A loop proline, set between a glutamate and a cysteine, marks the site considered here on the urease accessory protein UreE from Bacteroidota. The binder is a nanobody. All structures and effects on binding described here come from computational prediction, with none measured at the bench.

Target sequence: MIIREKLGTLTSFDIGARTIDHLCLEWFEKGKRILHKRTAQGREVILKFLKERPELQQDDVLYEDDHCLIVVQIEPCDVLVIQPKTMYEMALACYEIGNKHLPLFFQDDELLIPYEAPLHRMLQALGFQCEVQVRRLLYQLKTTVSPHAHTGSGSLFSKILQFTNASSNE

Starting nanobody: EVQLVESGGGLVQPGRSLTLSCAASGFTFKQYRMGWYRQAPGKQRELVAAISRIGIFIADSVKGRFTISRDNAKNSIYLQMNSLRPEDTALYYCAAAAPISSKKYWGQGTQVTVSS

Here is the predicted structure of the unmutated complex.
């Protein structure tokens, strides 16, 4: 089937006796306009979104009929977890990570970053206690102001997205 | 082809234990993230536990009761479920995801029913 736009968030649907099927996405696939995937129940789905940067989220409904819904689920992945002990430590961590243009998530009073071995070493060298876990990356911290001092290189998030196109065509 | 075969489900009394197994074939086992999901009728499929080469996830709803482990020599993962409750009743699925691919594989599922 071809999906051109999302229908809404699952909490706004009356599911009734219908079953729920799932389209599983990596966190970096949430913004892809074109994507070909198979659902948990084996249904072929082709995403062809009309807008340039769709923002798919956990529990978004992509399809419904009399029998089922297809709902987005975000895959767990390897993450670096920082648990700041003070407000100052939280501020410093967010500043350092933000200054490097890295994707940063805030969940359950923890800072989460997609795992990269060089990043892990860098954070340890800066004195942050970080732990490697498997987690879902759901709630990214968004900036509302573009830093005027950063005009050059892309973020790790942008670089991660660049790698997804080679592996999604199965 | 990738194949995932779950086993170990059944009917058990509350407070008892079960171990679920998932045997995997058709891929480089130790490179994939593996996990257990569960789905009760009319509910969303929920991630219960996951394991990668370098980390483990356990859902808050089962933390302290369930553990996940991996045996690379047997190409298998296990879900140890202790202190089972009626709300753990669900169809339990094994799943595998490639490290850099959007491709995900599912087993057929094994039923766990917890009732007195």
């Amino acid at each position: 089937m071809i999906i051109r736009e999302k229908l809404g968030t699952l909490t706004s649907f009356d599911i009734g006796a219908r079953t729920i099927d799932h389209l599983c996405l990596e966190w970096f696939e949430k913004g892809k306009r074109i994507l070909h995937k198979r659902t948990a129940q084996g249904r072929e789905v082709i995403l062809k979104f009309l807008k340039e940067r769709p923002e798919l989220q956990q529990d978004d409904v992509l399809y419904e009929d009399d029998h089922c819904l297809i709902v987005v689920q975000i895959e767990p992945c390897d993450v670096l977890v920082i648990q700041p002990k003070t407000m100052y430590e939280m501020a410093l961590a967010c500043y350092e990570i933000g200054n490097k243009h890295l994707p940063l998530f805030f969940q359950d009073d923890e800072l989460l970053i997609p795992y990269e071995a060089p990043l892990h070493r860098m954070l340890q060298a800066l004195g942050f206690q970080c732990e490697v876990q498997v987690r879902r990356l759901l709630y990214q911290l968004k900036t509302t102001v573009s830093p005027h001092a950063h005009t050059g290189s892309g973020s790790l998030f942008s670089k991660i997205l660049q790698f997804t196109n080679a592996s999604s065509n199965e | 082809e990738v194949q995932l075969v779950e086993s170990g489900g059944g009917l058990v009394q509350p407070g008892r234990s079960l171990t679920l197994s998932c045997a995997a074939s058709g891929f480089t086992f130790k490179q994939y993230r593996m996990g257990w999901y569960r789905q009760a009728p009319g509910k969303q499929r929920e991630l219960v536990a996951a394991i990668s080469r370098i980390g483990i996830f356990i859902a808050d709803s089962v933390k302290g009761r369930f553990t996940i482990s991996r045996d690379n020599a047997k190409n298998s993962i296990y879900l140890q479920m202790n202190s089972l409750r009626p709300e753990d009743t669900a169809l339990y699925y094994c799943a595998a995801a490639a490290p850099i691919s959007s491709k995900k594989y599912w087993g057929q599922g094994t039923q766990v029913t917890v009732s007195s």

Numbering runs sequentially along each chain and follows no antibody scheme. Each variant is compared with the current lead, initially the starting nanobody.

## Positions 56 and 100

Changing isoleucine 56 to aspartate in CDR2 and isoleucine 100 to valine in CDR3 leaves predicted binding about unchanged. Ile56 only grazes target Val134, and Ile100 has no consistent partner. In the variant, Asp56 lies against target Phe28 and forms a salt bridge with Lys32, while Val100 meets target Pro118. These contacts belong to a different docking arrangement, and neither replacement is kept.

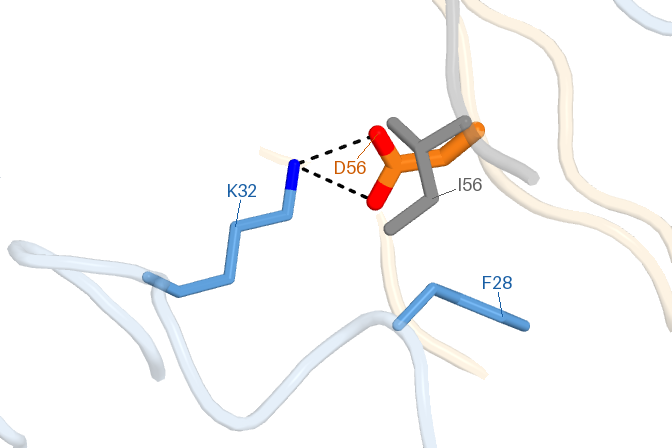
Isoleucine 56 to aspartate near target Phe28 and Lys32, with the old binder overlaid on the new pose (old side chain gray, new orange, target residues blue). These views use one predicted model apiece and draw its polar contacts as dashes; some don't hold up in repeat predictions, and the text doesn't count them.

## Aspartate at 33

Arginine 33 to aspartate, in CDR1, ranks lower. The arginine forms a salt bridge with target Glu26, donates a hydrogen bond to the Pro76 backbone and rests against Pro76 and Cys77. With aspartate, the binder cannot be placed reliably. A short carboxylate probably loses these interactions and brings negative charge to an already acidic patch.

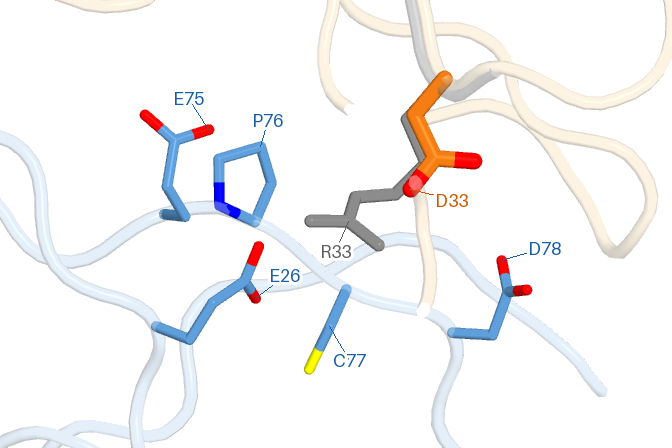
Arginine 33 to aspartate, overlaid on the earlier pose near target Glu26, Pro76 and Cys77.

## Leucine at 57

Replacement of phenylalanine 57 with leucine in CDR2 is predicted to be very damaging. The ring lies against target Val134 and Arg135, and without it no dependable complex emerges. Leucine is also hydrophobic, so the broad, flat face of the ring may be what this surface requires.

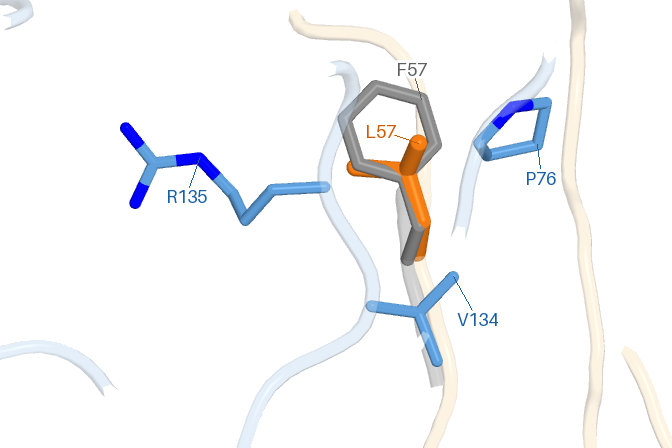
Phenylalanine 57 to leucine beside target Pro76, Val134 and Arg135.

## Isoleucine at 52

With serine 52 changed to isoleucine, the modelled interaction gets much weaker. This CDR2 serine forms a hydrogen bond with target Asp78, whereas the variant has no well-defined placement. Isoleucine lacks the hydroxyl and probably pushes nonpolar bulk against the carboxylate.

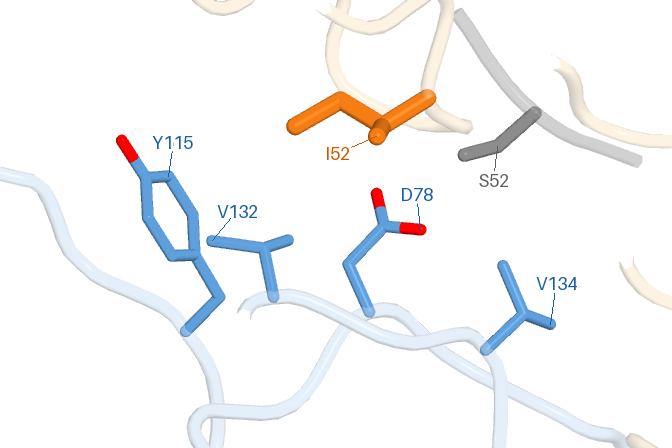
Serine 52 to isoleucine among target Asp78, Tyr115, Val132 and Val134.

## Threonine at 56

Isoleucine 56 to threonine greatly improves predicted binding. A glancing contact with target Val134 becomes a hydrogen bond between the two backbones. Since the threonine side chain does not make this bond, its effect seems indirect: the particular shape of isoleucine may have hindered the approach of the main chain. This variant becomes the current lead.

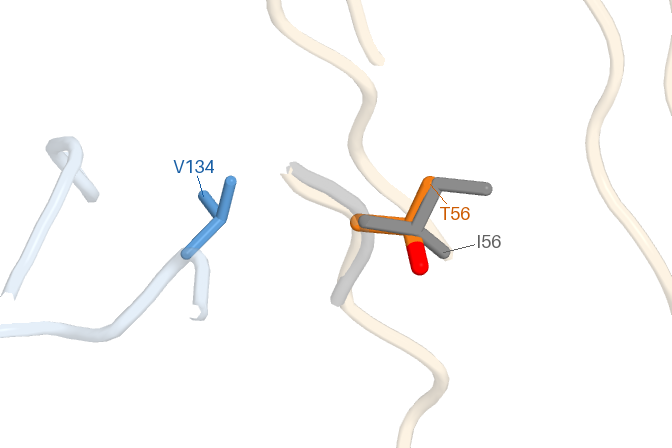
Isoleucine 56 to threonine next to target Val134.

## Arginine at 28

Threonine 28 to arginine, in CDR1, ranks far lower. Thr28 has no lasting contact with the target, yet the arginine variant loses its reliable docking. The contacts do not explain this result.

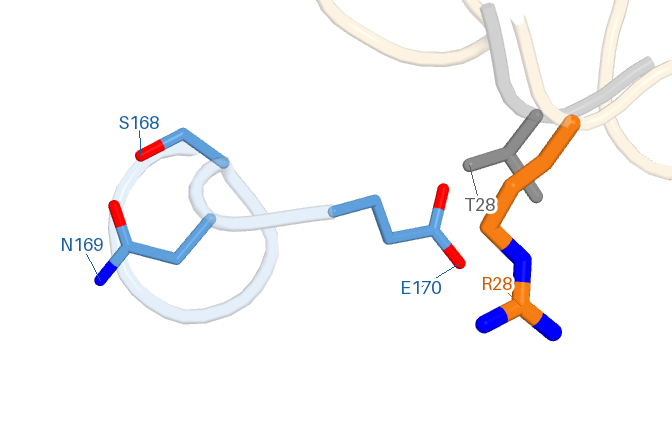
Threonine 28 to arginine, shown with target Ser168, Asn169 and Glu170.

## Positions 26 and 33

Combining glycine 26 to asparagine with arginine 33 to serine sharply reduces predicted binding. Of these CDR1 residues, Gly26 has no regular partner, while Arg33 engages target Glu26, Pro76 and Cys77. The variant's placement is uncertain. Serine is probably too short to stand in for arginine, although the loss cannot be apportioned between the replacements.

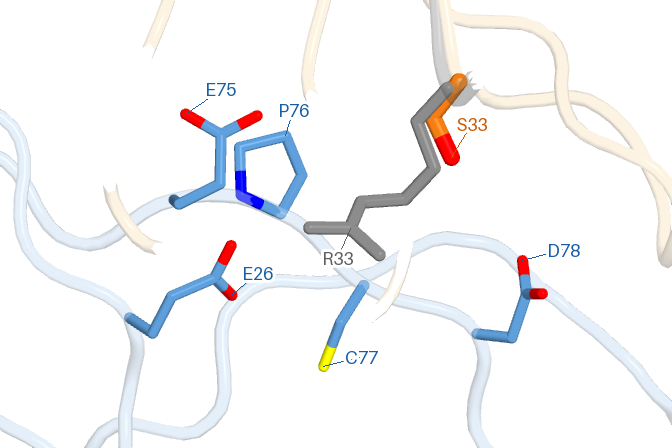
Arginine 33 to serine, superimposed on the earlier pose near target Glu26, Pro76 and Cys77.

## Lysine at 97

Alanine 97 to lysine, in CDR3, is predicted to be advantageous. Alanine rests against target Glu75; lysine retains that contact and reaches Glu26 to form a salt bridge. Binder Arg33 also regains close contact with target Pro76. A long, positive side chain appears well matched to these glutamates, and Lys97 joins Thr56 in the current lead.

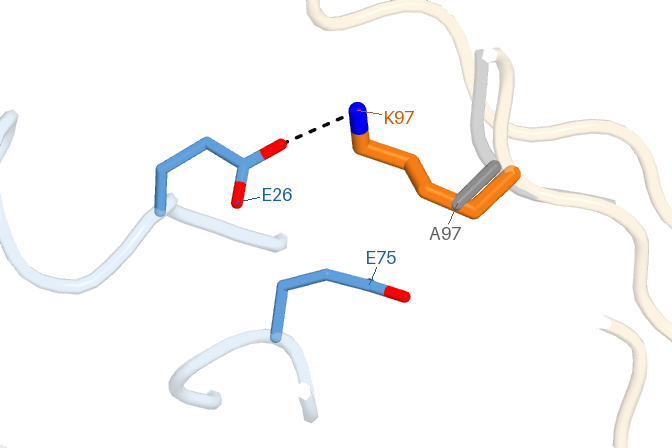
Alanine 97 to lysine with target Glu26 and Glu75.

## Phenylalanine at 54

The modelled interaction gets far weaker on changing isoleucine 54 to phenylalanine. This CDR2 isoleucine nestles against target Asp78, Tyr115 and Val132, but the variant finds no convincing position on the target. A rigid ring may not fit the space that the branched side chain fills.

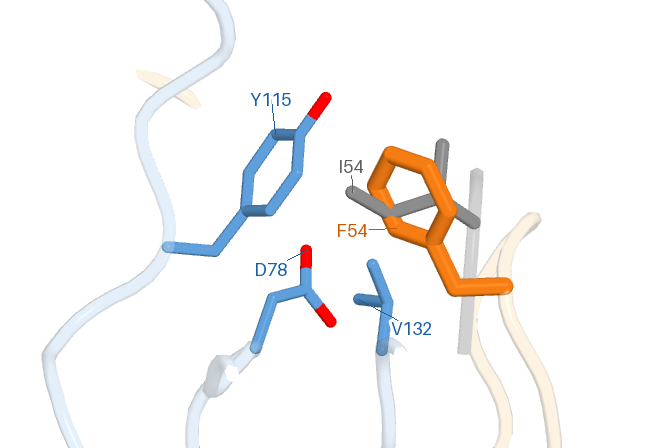
Isoleucine 54 to phenylalanine beside target Asp78, Tyr115 and Val132.

## Tyrosine at 54

Isoleucine 54 to tyrosine ranks far lower than the current lead. The fit against target Asp78, Tyr115 and Val132 again gives way to an uncertain complex. A hydroxyl could in principle bond to Asp78, but the similar outcomes for both aromatics suggest that size or shape is the obstacle. Ile54 stays.

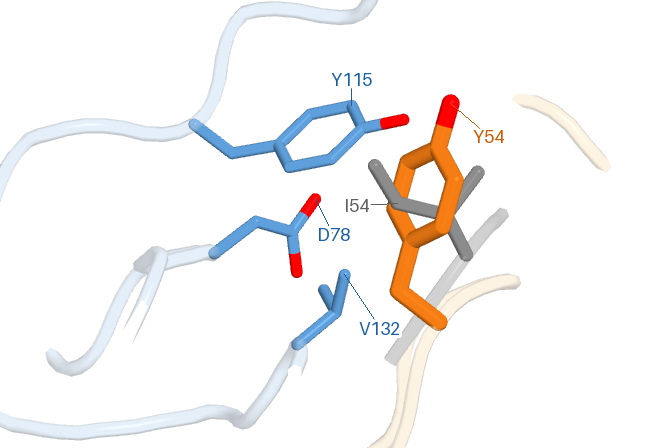
Isoleucine 54 to tyrosine beside target Asp78, Tyr115 and Val132.

## Phenylalanine at 56

Threonine 56 to phenylalanine is predicted to be tolerated, ranking about level with the current lead. The backbone hydrogen bond to target Val134 survives, although binder Ala50 loses its contact with that residue. Evidently the bond does not demand a small or polar side chain. With no clear gain, Thr56 is retained.

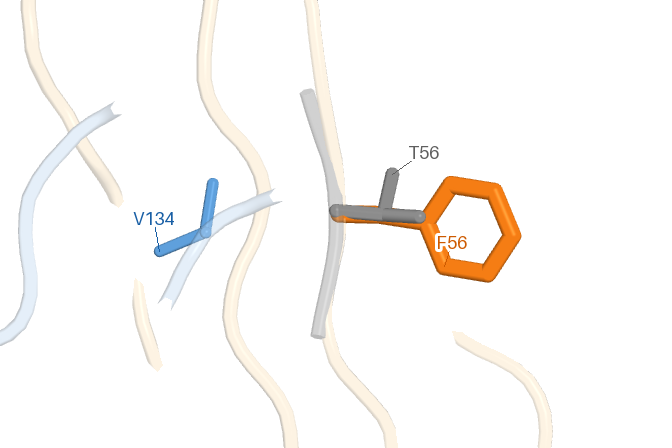
Threonine 56 to phenylalanine next to target Val134.

## Positions 29 and 56

Together, phenylalanine 29 to isoleucine and threonine 56 to serine improve predicted binding. Position 29, in CDR1, makes no persistent target contact with either side chain, and Ser56 keeps the backbone bond to target Val134. These contacts offer no explanation, and neither replacement can be credited alone. Both pass into the current lead.

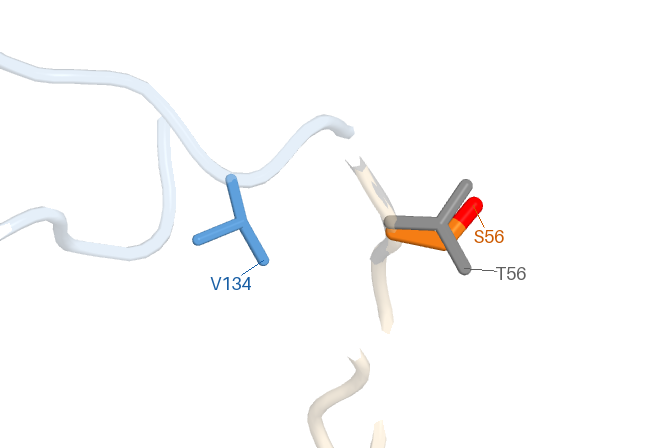
Threonine 56 to serine next to target Val134.

## Phenylalanine at 55

Glycine 55 to phenylalanine, in CDR2, is predicted to be severely damaging. Glycine skims target Val132, Gln133 and Val134, while the variant cannot be docked with confidence. There may be no room for a ring so near this strand, or the loop may need a backbone conformation that glycine adopts most easily.

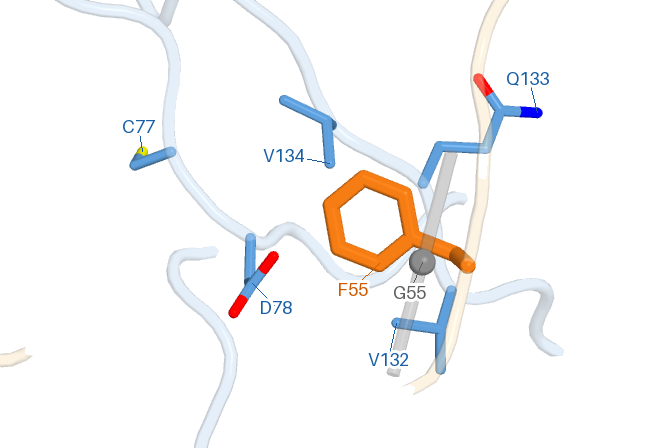
Glycine 55 to phenylalanine, overlaid on the earlier pose near target Val132, Gln133 and Val134.

## Threonine at 33

Predicted binding is greatly reduced by changing arginine 33 to threonine. In the current lead, Arg33 bonds to the backbone of target Pro76 and lies against Pro76, Cys77 and Val134. Threonine merely brushes Val134, and binder Lys104 loses contact with target Cys24. Arg33 no longer has its salt bridge to target Glu26 in this lead, which suggests that its reach and hydrogen bonding matter in their own right.

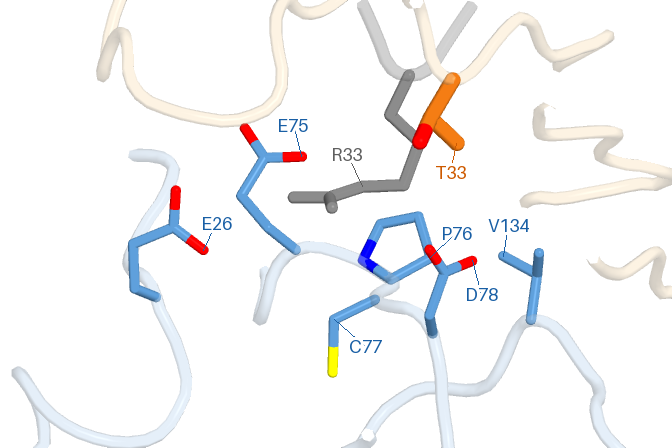
Arginine 33 to threonine among target Glu26, Pro76, Cys77 and Val134.

## Positions 33 and 54

A variant pairing arginine 33 to leucine with isoleucine 54 to phenylalanine ranks far lower. The contacts of Arg33 around target Pro76, and of Ile54 with target Asp78, Tyr115 and Val132, give way to an unreliable placement. Leucine cannot supply a side-chain hydrogen bond, but Phe54 alone already causes a large predicted loss, so the share due to Leu33 is unknown.

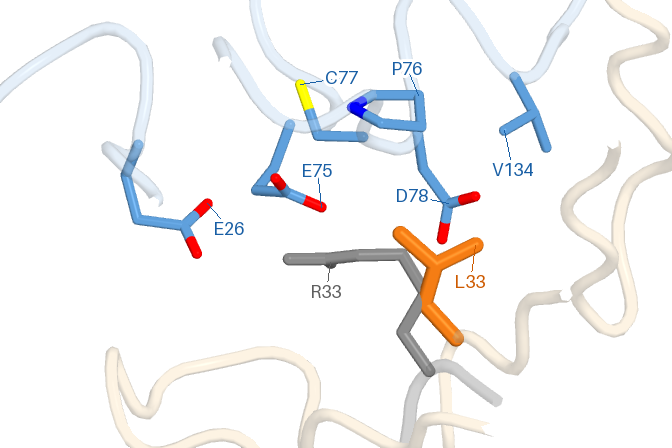
Arginine 33 to leucine among target Glu26, Pro76, Cys77 and Val134.

## The final design and what the target favors

The best design carries phenylalanine 29 to isoleucine, isoleucine 56 to serine and alanine 97 to lysine. It ranks far higher than the start, and its interface is predicted with confidence.

Final nanobody: EVQLVESGGGLVQPGRSLTLSCAASGFTIKQYRMGWYRQAPGKQRELVAAISRIGSFIADSVKGRFTISRDNAKNSIYLQMNSLRPEDTALYYCAAKAPISSKKYWGQGTQVTVSS

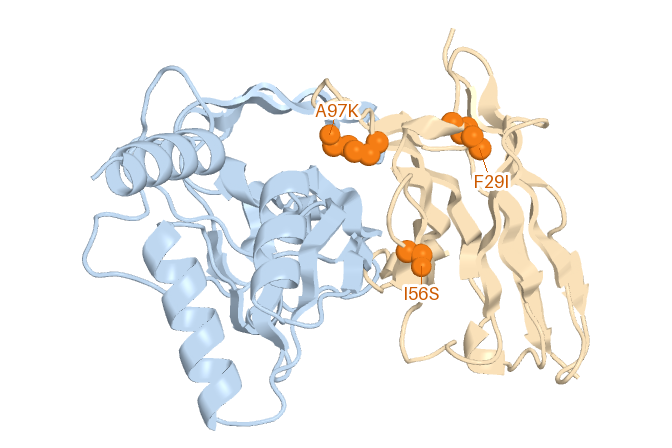
The final complex, with the target pale blue, the binder pale orange and side chains that differ from the start as orange spheres.

The predictions favor long, basic side chains facing target Glu26 and the loop around Pro76. Binder Arg33 bonds to the proline's backbone, while Lys97 and Lys104 pair with target Glu26 and Glu75, respectively.

In CDR2 they favor a small hydrogen bond donor at 52 for target Asp78, a branched aliphatic side chain at 54, glycine at 55 and an aromatic ring at 57 against target Val134 and Arg135. Position 56 contributes through its backbone, which bonds to Val134 with serine, threonine or phenylalanine in place.

Framework residues extend the modelled interface, though no variant tests them. Binder Gln39, Gln44 and Arg45 form hydrogen bonds in the region of target Ile20, His22, Asp59 and Gln73, while binder Leu47 and Trp106 rest on target Pro76 and Ala40.

The predictions argue against short or acidic residues at 33, nonpolar bulk at 52, aromatic rings at 54 or 55, leucine at 57 and arginine at 28.